# Nanobody notebook: STAS domain-containing protein from *Brachyspira*

Target, STAS domain-containing protein from *Brachyspira*, possibly one domain of it: MIDCSFEINYLIKEDSVMVLYLKKNICLESLPKIKDIMFEYLSKGINNIILNLSECSFIERDIWNYFIDFKKELNNDCYGDIVLSNMNGIVQMDYDLMELSNSIESFESLNDALYNFGIFNHTKSA

Starting nanobody, numbered sequentially from its first residue: QVQLQESGGGLVQPGGSLRLSCAASGDVSGVNVRGWYRQAPGHQRELVAVKVSEDMLYYTESVKGRFTISRDNARKMVYLQMNSLKPEDTAVYYCNAVRRPSRGGSSLNGQYWGQGTQVTVSS

Computed backbone of the complex, before any changes:
């Protein structure tokens, strides 16, 4: 049994992309918190999400399936997308074994994932 | 310009039902009505329900099982069916919409809001 100890943080880049940090073990008990955050900003027009997995130790299969289905709906209805960044360890192994590269793109770094959404490492103060 | 018009609010007894409607008009090209917020006196506006697609649904915890959001894409309408109403549900209810981003244009600045409709659940 995996201990469901999770932490969810986020930030919004350039008012256009959410970086959602999934930390520790992500399980069904994590999902309400994740949905609260994603839908708060989806309702406001933030349709692009990076799941940063740099501190993520494990993701349950049902959570993977949730994100894949969510990505399909974003693509179809919102001109939006979900991608991954900074996988390692067991998460990378599960991603490979489940052949998830066919379903959800992964980037080695947050900067590469941001570049995928047209955000270059140039932050300007207004 | 885009105009959002909420309707269906009113006074109802605890345990009663109301159905809110949200219609978008004007320059609605690329506009997507997203969901419902509410604001009670002395409180911040809170998200109540969102429907982006059949599989992208959200309800705040306090309304799960009692409220149902639905969409009529042909009419550019979004609805909120509110059952088993409680005094805690008393608020002004707002719908919101976003304009679908152009390539690279997703932004918090593309939001539209209605004027709100009052829901009062008498004690």

Structures and binding changes in these notes, including the direction of every change, are computed predictions that no measurement has confirmed.

## L57E, R100F, S107E

Binding by the L57E, R100F, S107E variant is predicted to surpass that of the parent sequence, here the starting design. All three edits are carried forward.

In CDR3, R100 rests against the target's Y79. F100 instead reaches L42, G45, N47 and C78. In CDR2, residue 57 only grazes the target's F39 before and after, and in CDR3 S107 gives up slight contacts with D15, K44 and G45. The whole pose moves: the binder's N32 gains a hydrogen bond to the backbone of D77, while R34 loses one to the backbone of L42. A plausible inference is that an aromatic ring suits nonpolar L42 and C78 better than a charged arginine, but three edits came together and share the credit.

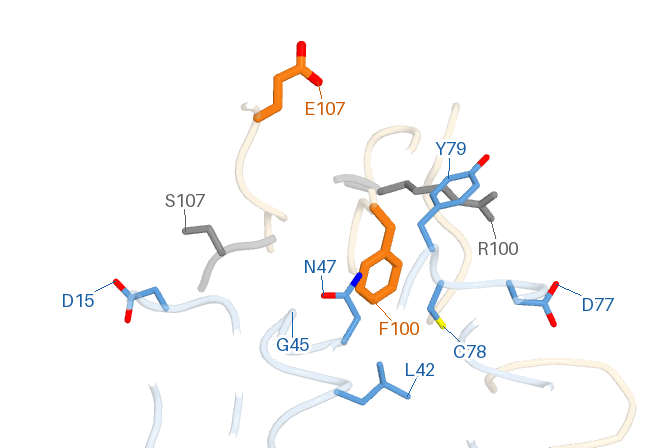
Close-up of R100F and S107E, with the old side chains gray, the new ones orange and the target's D15, L42, G45, N47, D77, C78 and Y79 blue. Dashes in these pictures mark polar contacts in a single prediction; the text follows the consensus of the predictions, so the two can differ.

## Y58N

Looking at Y58N, the computed binding verdict is unfavorable, so the parent sequence stays as it was.

Y58, in CDR2, lies against the target's K35, D36 and F39 and hydrogen-bonds to D36. N58 keeps the hydrogen bond and the contacts with K35 and F39, but no longer covers D36. The pose shifts again, and N32 loses its hydrogen bond to the D77 backbone. Asparagine is smaller and lacks the aromatic ring, so reduced coverage probably contributes to the loss.

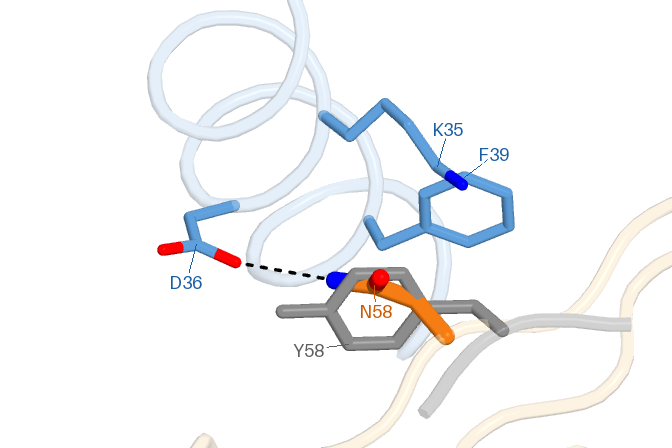
Close-up of Y58N beside the target's K35, D36 and F39.

## Y58H, F100I, R103Y

Following Y58H, F100I, R103Y, predicted binding to the target is reduced, and none of the three is kept.

H58 preserves every contact Y58 made with K35, D36 and F39. The changes are larger in CDR3. F100 touches L42, G45, N47 and C78, whereas I100 touches only C78 and Y79. R103 lies on Y79 and its side chain hydrogen-bonds to the backbone of G80; Y103 merely brushes Y79. The thinner CDR3 contact may contribute to the drop, though this round cannot divide the blame among its edits.

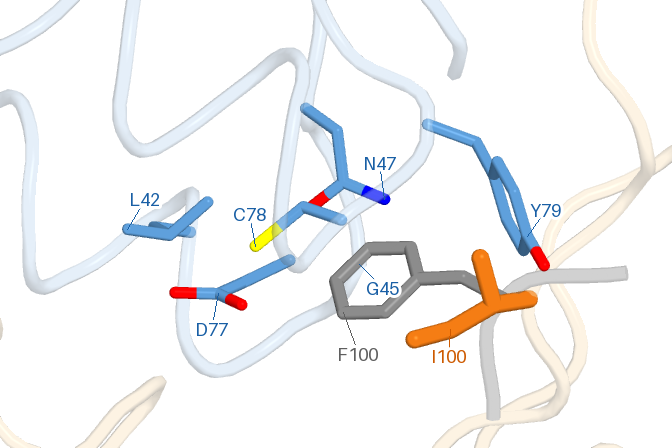
Close-up of F100I near the target's L42, G45, N47, D77, C78 and Y79.

## V52I, E54G, Y58N, Q111V

Logged V52I, E54G, Y58N, Q111V. Predicted affinity for the target: improved. All four edits join the parent sequence.

In CDR2, V52 makes only light contact with the target, while I52 settles against F39, L42, F70, E73 and D77. E54 has no lasting contact; G54 forms a hydrogen bond from its own backbone to D77. N58 keeps K35, F39 and the D36 hydrogen bond. In CDR3, V111 still covers K44 but gives up the hydrogen bond Q111 made to that residue's backbone. M56 also gains Y66 and D69. The larger nonpolar side chain at 52 probably helps by covering more of F39, L42 and F70. Y58N lost when tried alone on the previous parent, so its presence here does not make it a cause of the gain.

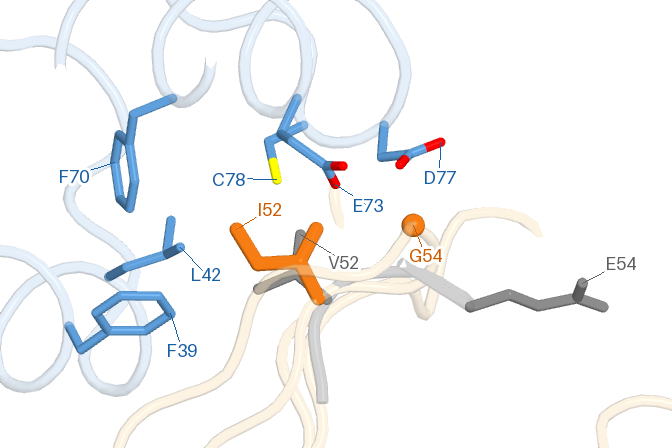
Close-up of V52I and E54G with the target's F39, L42, F70, E73, D77 and C78.

## V33A, N58D, Y59F

The entry for V33A, N58D, Y59F lists its predicted effect on binding as unfavorable. The parent sequence is unchanged.

V33, in CDR1, rests on the target's L42, and the smaller A33 has no lasting contact. D58 still touches K35 and F39, but its negative charge now sits near that of D36. Residue 59 grazes D36 either way. I52 also loses F39, F70 and D77. Repulsion between D58 and D36 is a likely contributor, although the lost V33 contact is tangled up with it.

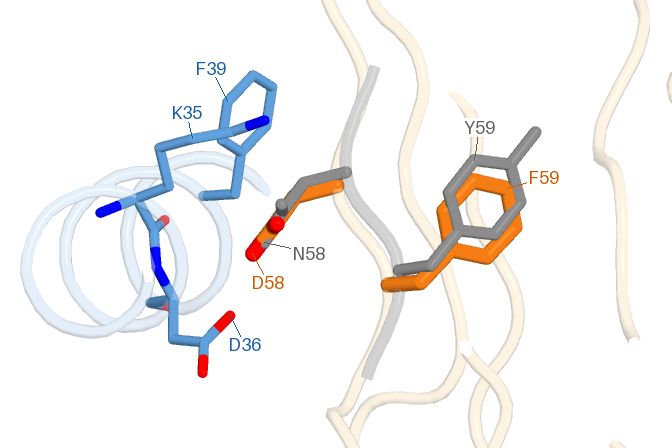
Close-up of N58D and Y59F around the target's K35, D36 and F39.

## F100G

Binding by the F100G variant is predicted to trail that of the parent sequence, which therefore keeps F100.

F100 covers the target's L42, N47 and C78; G100 only skims C78. The pose adjusts, and R34 picks up a salt bridge with D77 and hydrogen bonds to N47 and the L42 backbone. Meanwhile V33 and I52 both lose L42, and I52 also loses F39. Because this edit stands alone, the result bears directly on position 100: glycine has no side chain to cover the nonpolar surface, and the new polar contacts apparently do not make up for that.

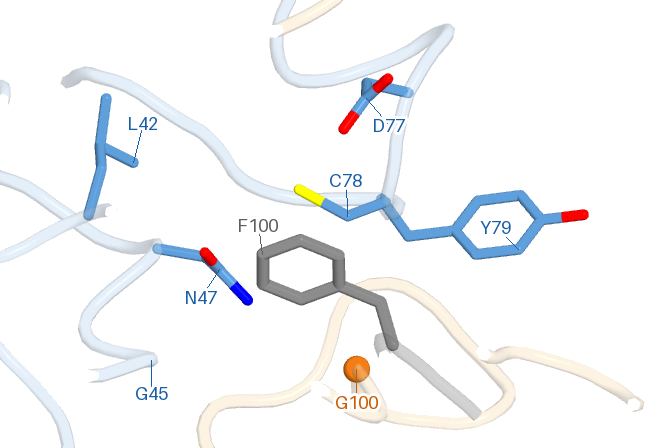
Close-up of F100G with the target's L42, G45, N47, D77, C78 and Y79.

## E57A, N58Y, V111P

Looking at E57A, N58Y, V111P, the computed binding verdict is strongly unfavorable. Nothing is carried forward.

A57 loses a slight contact with K35 and F39. Y58 regains D36 while keeping K35, F39 and the hydrogen bond, and P111 still lies on K44. Elsewhere, N109 loses its hydrogen bond to the G45 backbone, and M56 loses Y66. These changes look too modest to explain so large a predicted drop, and the three edits cannot be separated.

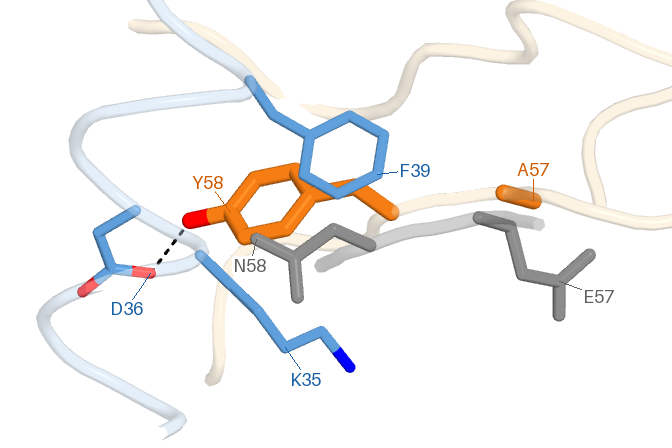
Close-up of N58Y and E57A near the target's K35, D36 and F39.

## V31I, R34V, E57T

Following V31I, R34V, E57T, predicted binding to the target is unaltered, and the parent sequence stands.

Neither residue 31 nor residue 34, both in CDR1, has a lasting target contact in the parent or in the variant. T57 grazes K35 and F39 just as E57 does. The one recorded gain is V50 touching S43. Edits at places that carry little contact would be expected to matter little, which fits this result.

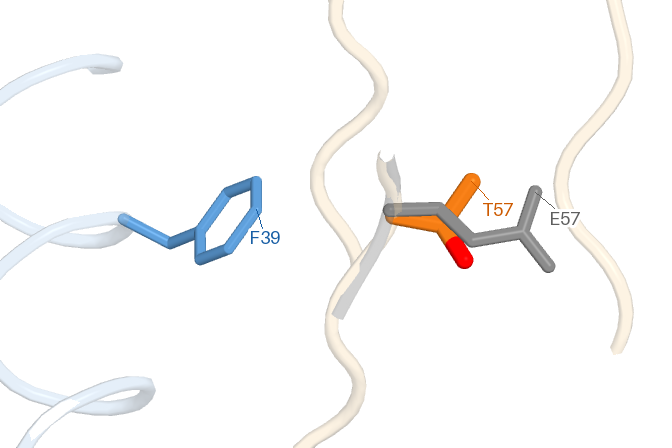
Close-up of E57T beside the target's F39.

## G54E, E57D, Y59R, R103L

Logged G54E, E57D, Y59R, R103L. Predicted affinity for the target: worsened, by a wide margin. The parent sequence is kept.

In the parent, G54 hydrogen-bonds through its backbone to D77, while E57, Y59 and R103 make only slight contacts with the target. The variant has no reliable modelled placement, so its new contacts cannot be read. E54 would bring a negative charge close to D77, a possible source of trouble, but four edits changed at once.

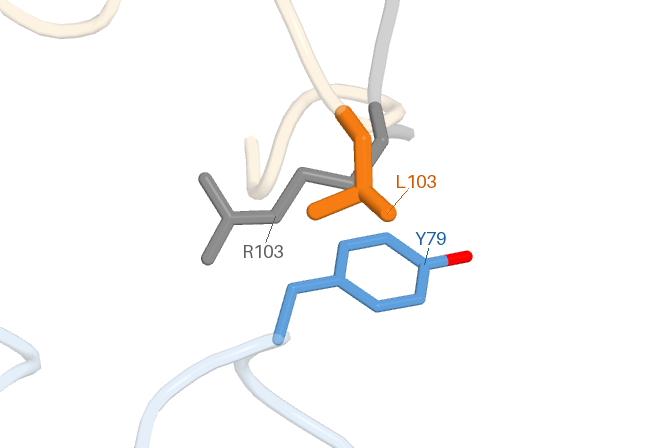
Close-up of R103L beside the target's Y79, with the variant laid onto the earlier design's pose.

## D55I, N58D, F100Y, P101R

The entry for D55I, N58D, F100Y, P101R lists its predicted effect on binding as strongly unfavorable, and the parent sequence remains in place.

Before the edits, D55 forms a backbone hydrogen bond to E73, N58 holds K35, D36 and F39, F100 covers L42, N47 and C78, and P101 grazes Y79. Afterwards the model does not settle on a trustworthy pose. D58 again sets a negative charge near D36, which may contribute; the other three edits cannot be judged separately.

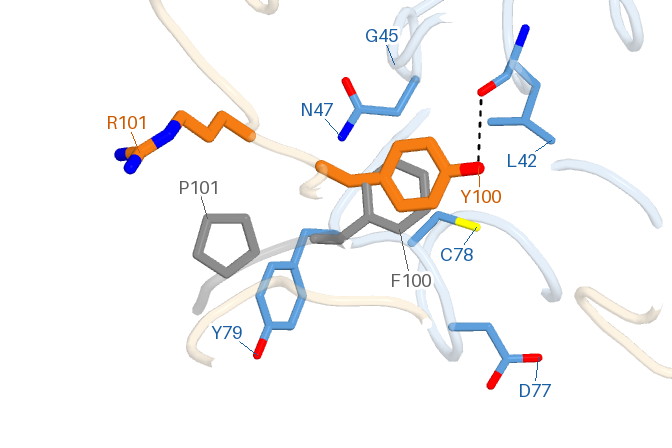
Close-up of F100Y and P101R with the target's L42, G45, N47, D77, C78 and Y79.

## I52T, S53L, Y59D, F100M

Binding by the I52T, S53L, Y59D, F100M variant is predicted to trail that of the parent sequence by a large margin. No edit is retained.

I52 is a broad contact, touching the target's F39, L42, F70, E73 and D77, and F100 covers L42, N47 and C78. S53 and Y59 make lighter contacts, with D77 and D36. The variant's pose is too uncertain to show what replaces them. Threonine is smaller and more polar than isoleucine, so it probably suits the nonpolar part of this site less well, though its share of the loss is unknown.

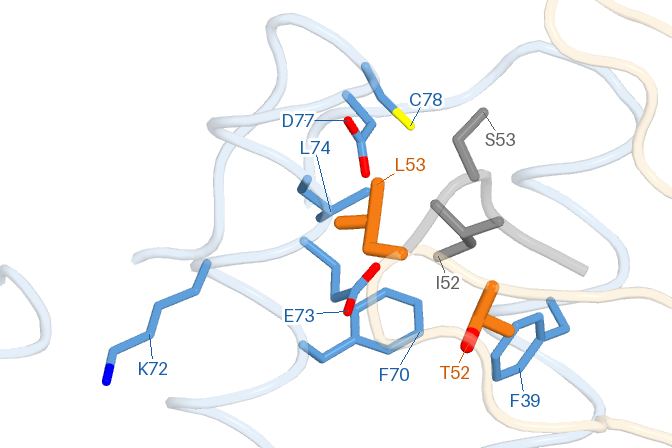
Close-up of I52T and S53L near the target's F39, F70, K72, E73, L74, D77 and C78, with the variant laid onto the earlier design's pose.

## D55N

Looking at D55N, the computed binding verdict is neutral, so D55 stays.

D55 lies in CDR2 and hydrogen-bonds through its backbone to the target's E73. N55 makes the same bond. The edit removes a negative charge facing another negative charge, yet no benefit is predicted. Charge relief by itself therefore seems to count for little here.

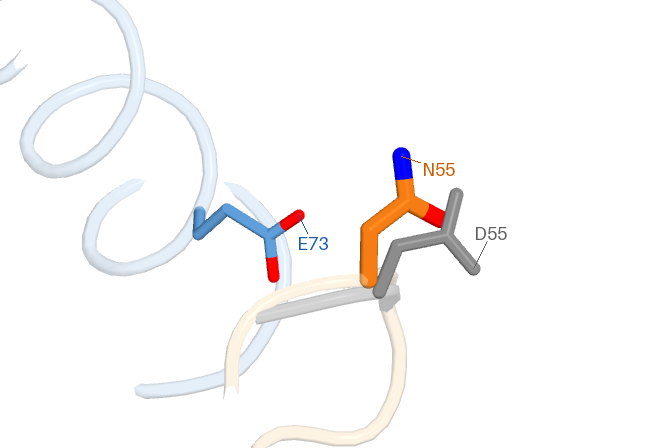
Close-up of D55N beside the target's E73.

## D55S, N96Q, N109D

Following D55S, N96Q, N109D, predicted binding to the target is sharply reduced. The parent sequence does not change.

Two CDR3 asparagines are altered. N96 hydrogen-bonds through its side chain to the backbone of S43, and N109 does the same to the backbone of G45 while also bonding to N47. With no dependable pose for the variant, the fate of these bonds is unknown. Q96 is longer and D109 is charged, so either could disturb them, but this round does not isolate a cause.

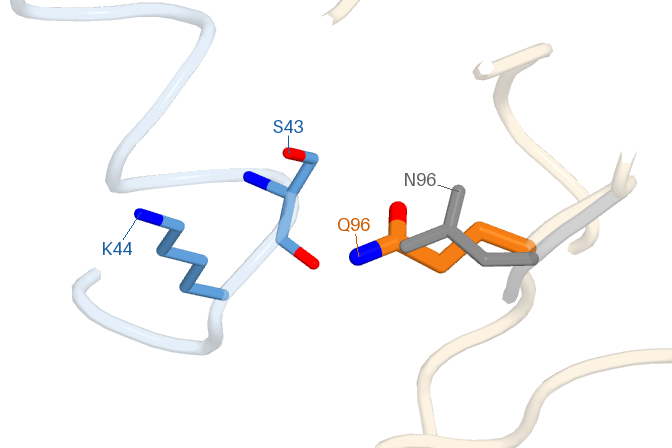
Close-up of N96Q near the target's S43 and K44, with the variant laid onto the earlier design's pose.

## N58V, V98M, F100V, S102I

Logged N58V, V98M, F100V, S102I. Predicted affinity for the target: much worsened. All four edits are dropped.

In the parent, N58 touches K35 and F39 and hydrogen-bonds to D36, V98 rests on S43, F100 covers L42, N47 and C78, and S102 grazes Y79. The variant's placement is not reliable enough to compare. Valine's side chain cannot hydrogen-bond to D36, which may account for part of the loss.

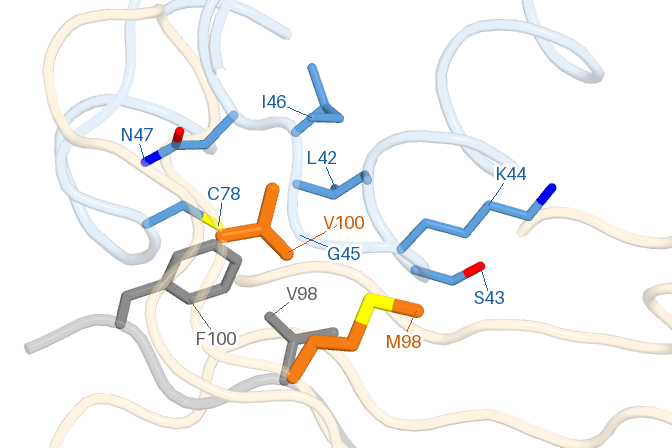
Close-up of F100V and V98M with the target's L42, S43, K44, G45, I46, N47 and C78, with the variant laid onto the earlier design's pose.

## N58D

The entry for N58D lists its predicted effect on binding as strongly unfavorable, and N58 is kept.

D58 retains K35 and F39, gains a salt bridge with K35, and hydrogen-bonds to the backbone of D36. It also places its negative charge close to that of D36, and I52 loses D77. With only one edit in play, the drop belongs to position 58. The likeliest reading is that repulsion from D36 outweighs the attraction to K35.

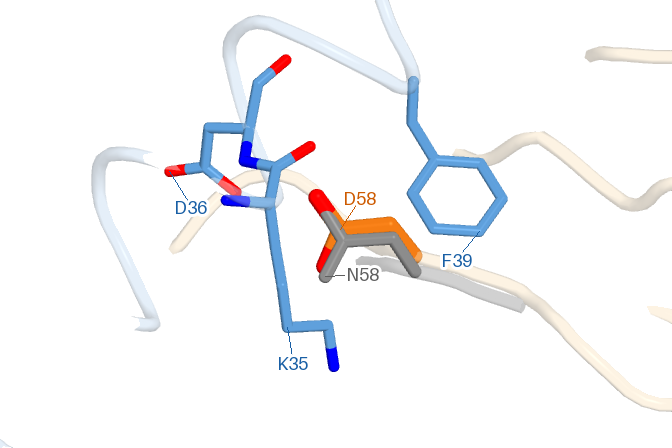
Close-up of N58D with the target's K35, D36 and F39.

## S102G

Binding by the S102G variant is predicted to resemble that of the parent sequence, which keeps S102.

S102, in CDR3, grazes the target's Y79, and G102 does the same. F100 gains contact with Y79. A side chain that contributes so little can probably be trimmed at little cost.

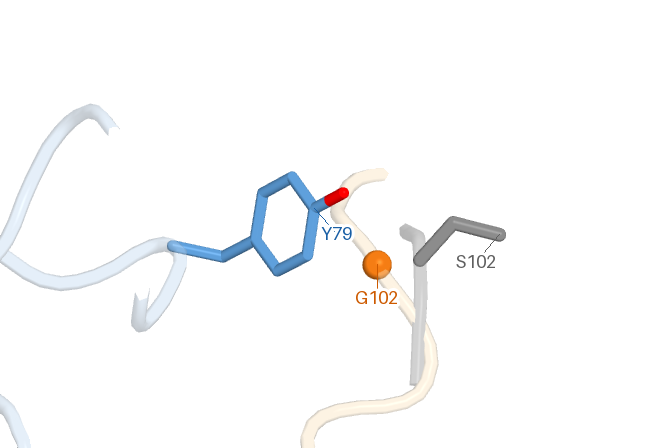
Close-up of S102G beside the target's Y79.

## F100I

Looking at F100I, the computed binding verdict is neutral. F100 remains in the parent sequence.

I100 keeps C78 but loses L42 and N47. V33 also leaves L42, and I52 leaves F39. In exchange, R34 hydrogen-bonds to N47 and the L42 backbone, and N32 hydrogen-bonds to D77. Unlike glycine, isoleucine still offers nonpolar bulk, which may be why the exchange balances out.

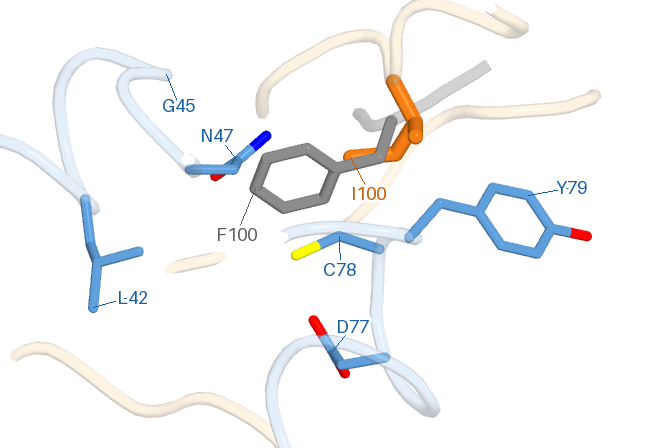
Close-up of F100I near the target's L42, G45, N47, D77, C78 and Y79.

## D55G

Following D55G, predicted binding to the target is enhanced, and the edit is carried forward.

D55 loses its backbone hydrogen bond to E73, and G55 only brushes that residue. The neighboring M56 now makes a backbone hydrogen bond to E73 instead. Losing the negative charge cannot be the full explanation, since D55N lost it too without gaining. The contacts show a bond handed from one residue to the next, but not why the result is better.

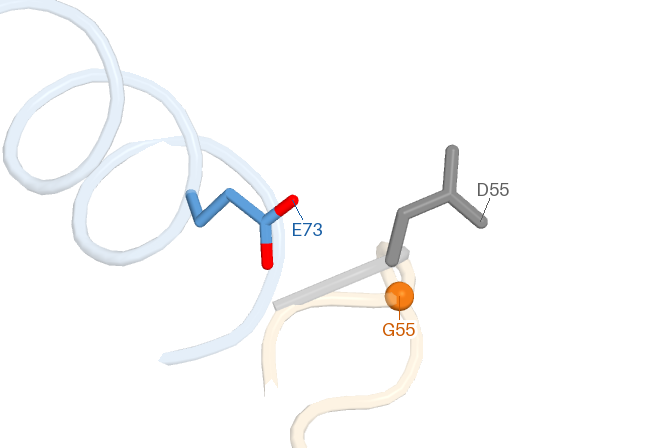
Close-up of D55G beside the target's E73.

## The final sequence

The last parent sequence is the overall best, predicted to bind far better than the start. It carries L57E, R100F, S107E, V52I, E54G, Y58N, Q111V and D55G: QVQLQESGGGLVQPGGSLRLSCAASGDVSGVNVRGWYRQAPGHQRELVAVKISGGMENYTESVKGRFTISRDNARKMVYLQMNSLKPEDTAVYYCNAVRFPSRGGSELNGVYWGQGTQVTVSS

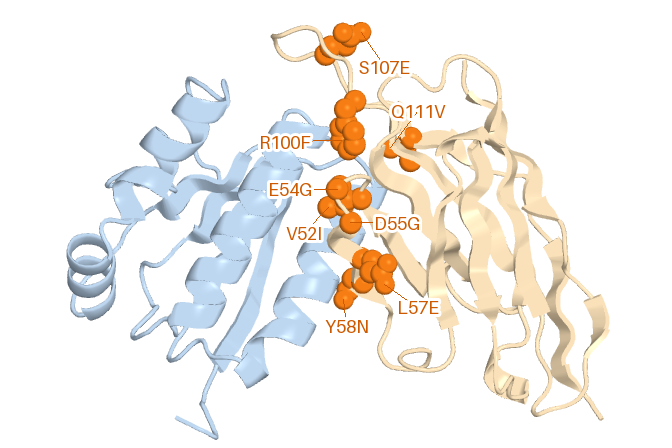
The whole final complex, with the target pale blue, the binder pale orange and the side chains that differ from the start shown as orange spheres.

## What this target wants from a binder

The predictions favor a nonpolar center ringed by well-placed polar contacts. At position 100, they favor bulk: phenylalanine and isoleucine score alike on the later parent, while glycine loses. Tyrosine, methionine and valine appeared there only in failed combinations, so they remain unjudged. At 52, isoleucine reaches F39, L42 and F70, and it arrived in a winning group; threonine was in a losing one. M56 spans F39, Y66, D69, F70 and E73 in the final model, but was never varied.

Position 58 calls for a neutral side chain that can hydrogen-bond to D36. Aspartate is the clearest thing to avoid, as it loses even alone. The choice between tyrosine and asparagine seems to depend on the surrounding sequence.

Near E73 and D77, the predictions favor glycine at 55 and, less certainly, at 54, where it came with other edits. Asparagine at 55 is merely tolerated. In CDR3, N96 and N109 are worth keeping for their hydrogen bonds to the backbones of S43 and G45, though they were altered only together, alongside D55S.

Positions with slight contact, such as 102, offer more freedom, but not unlimited freedom: several groups that included such sites failed badly. Testing edits singly is the surest way to learn which one matters.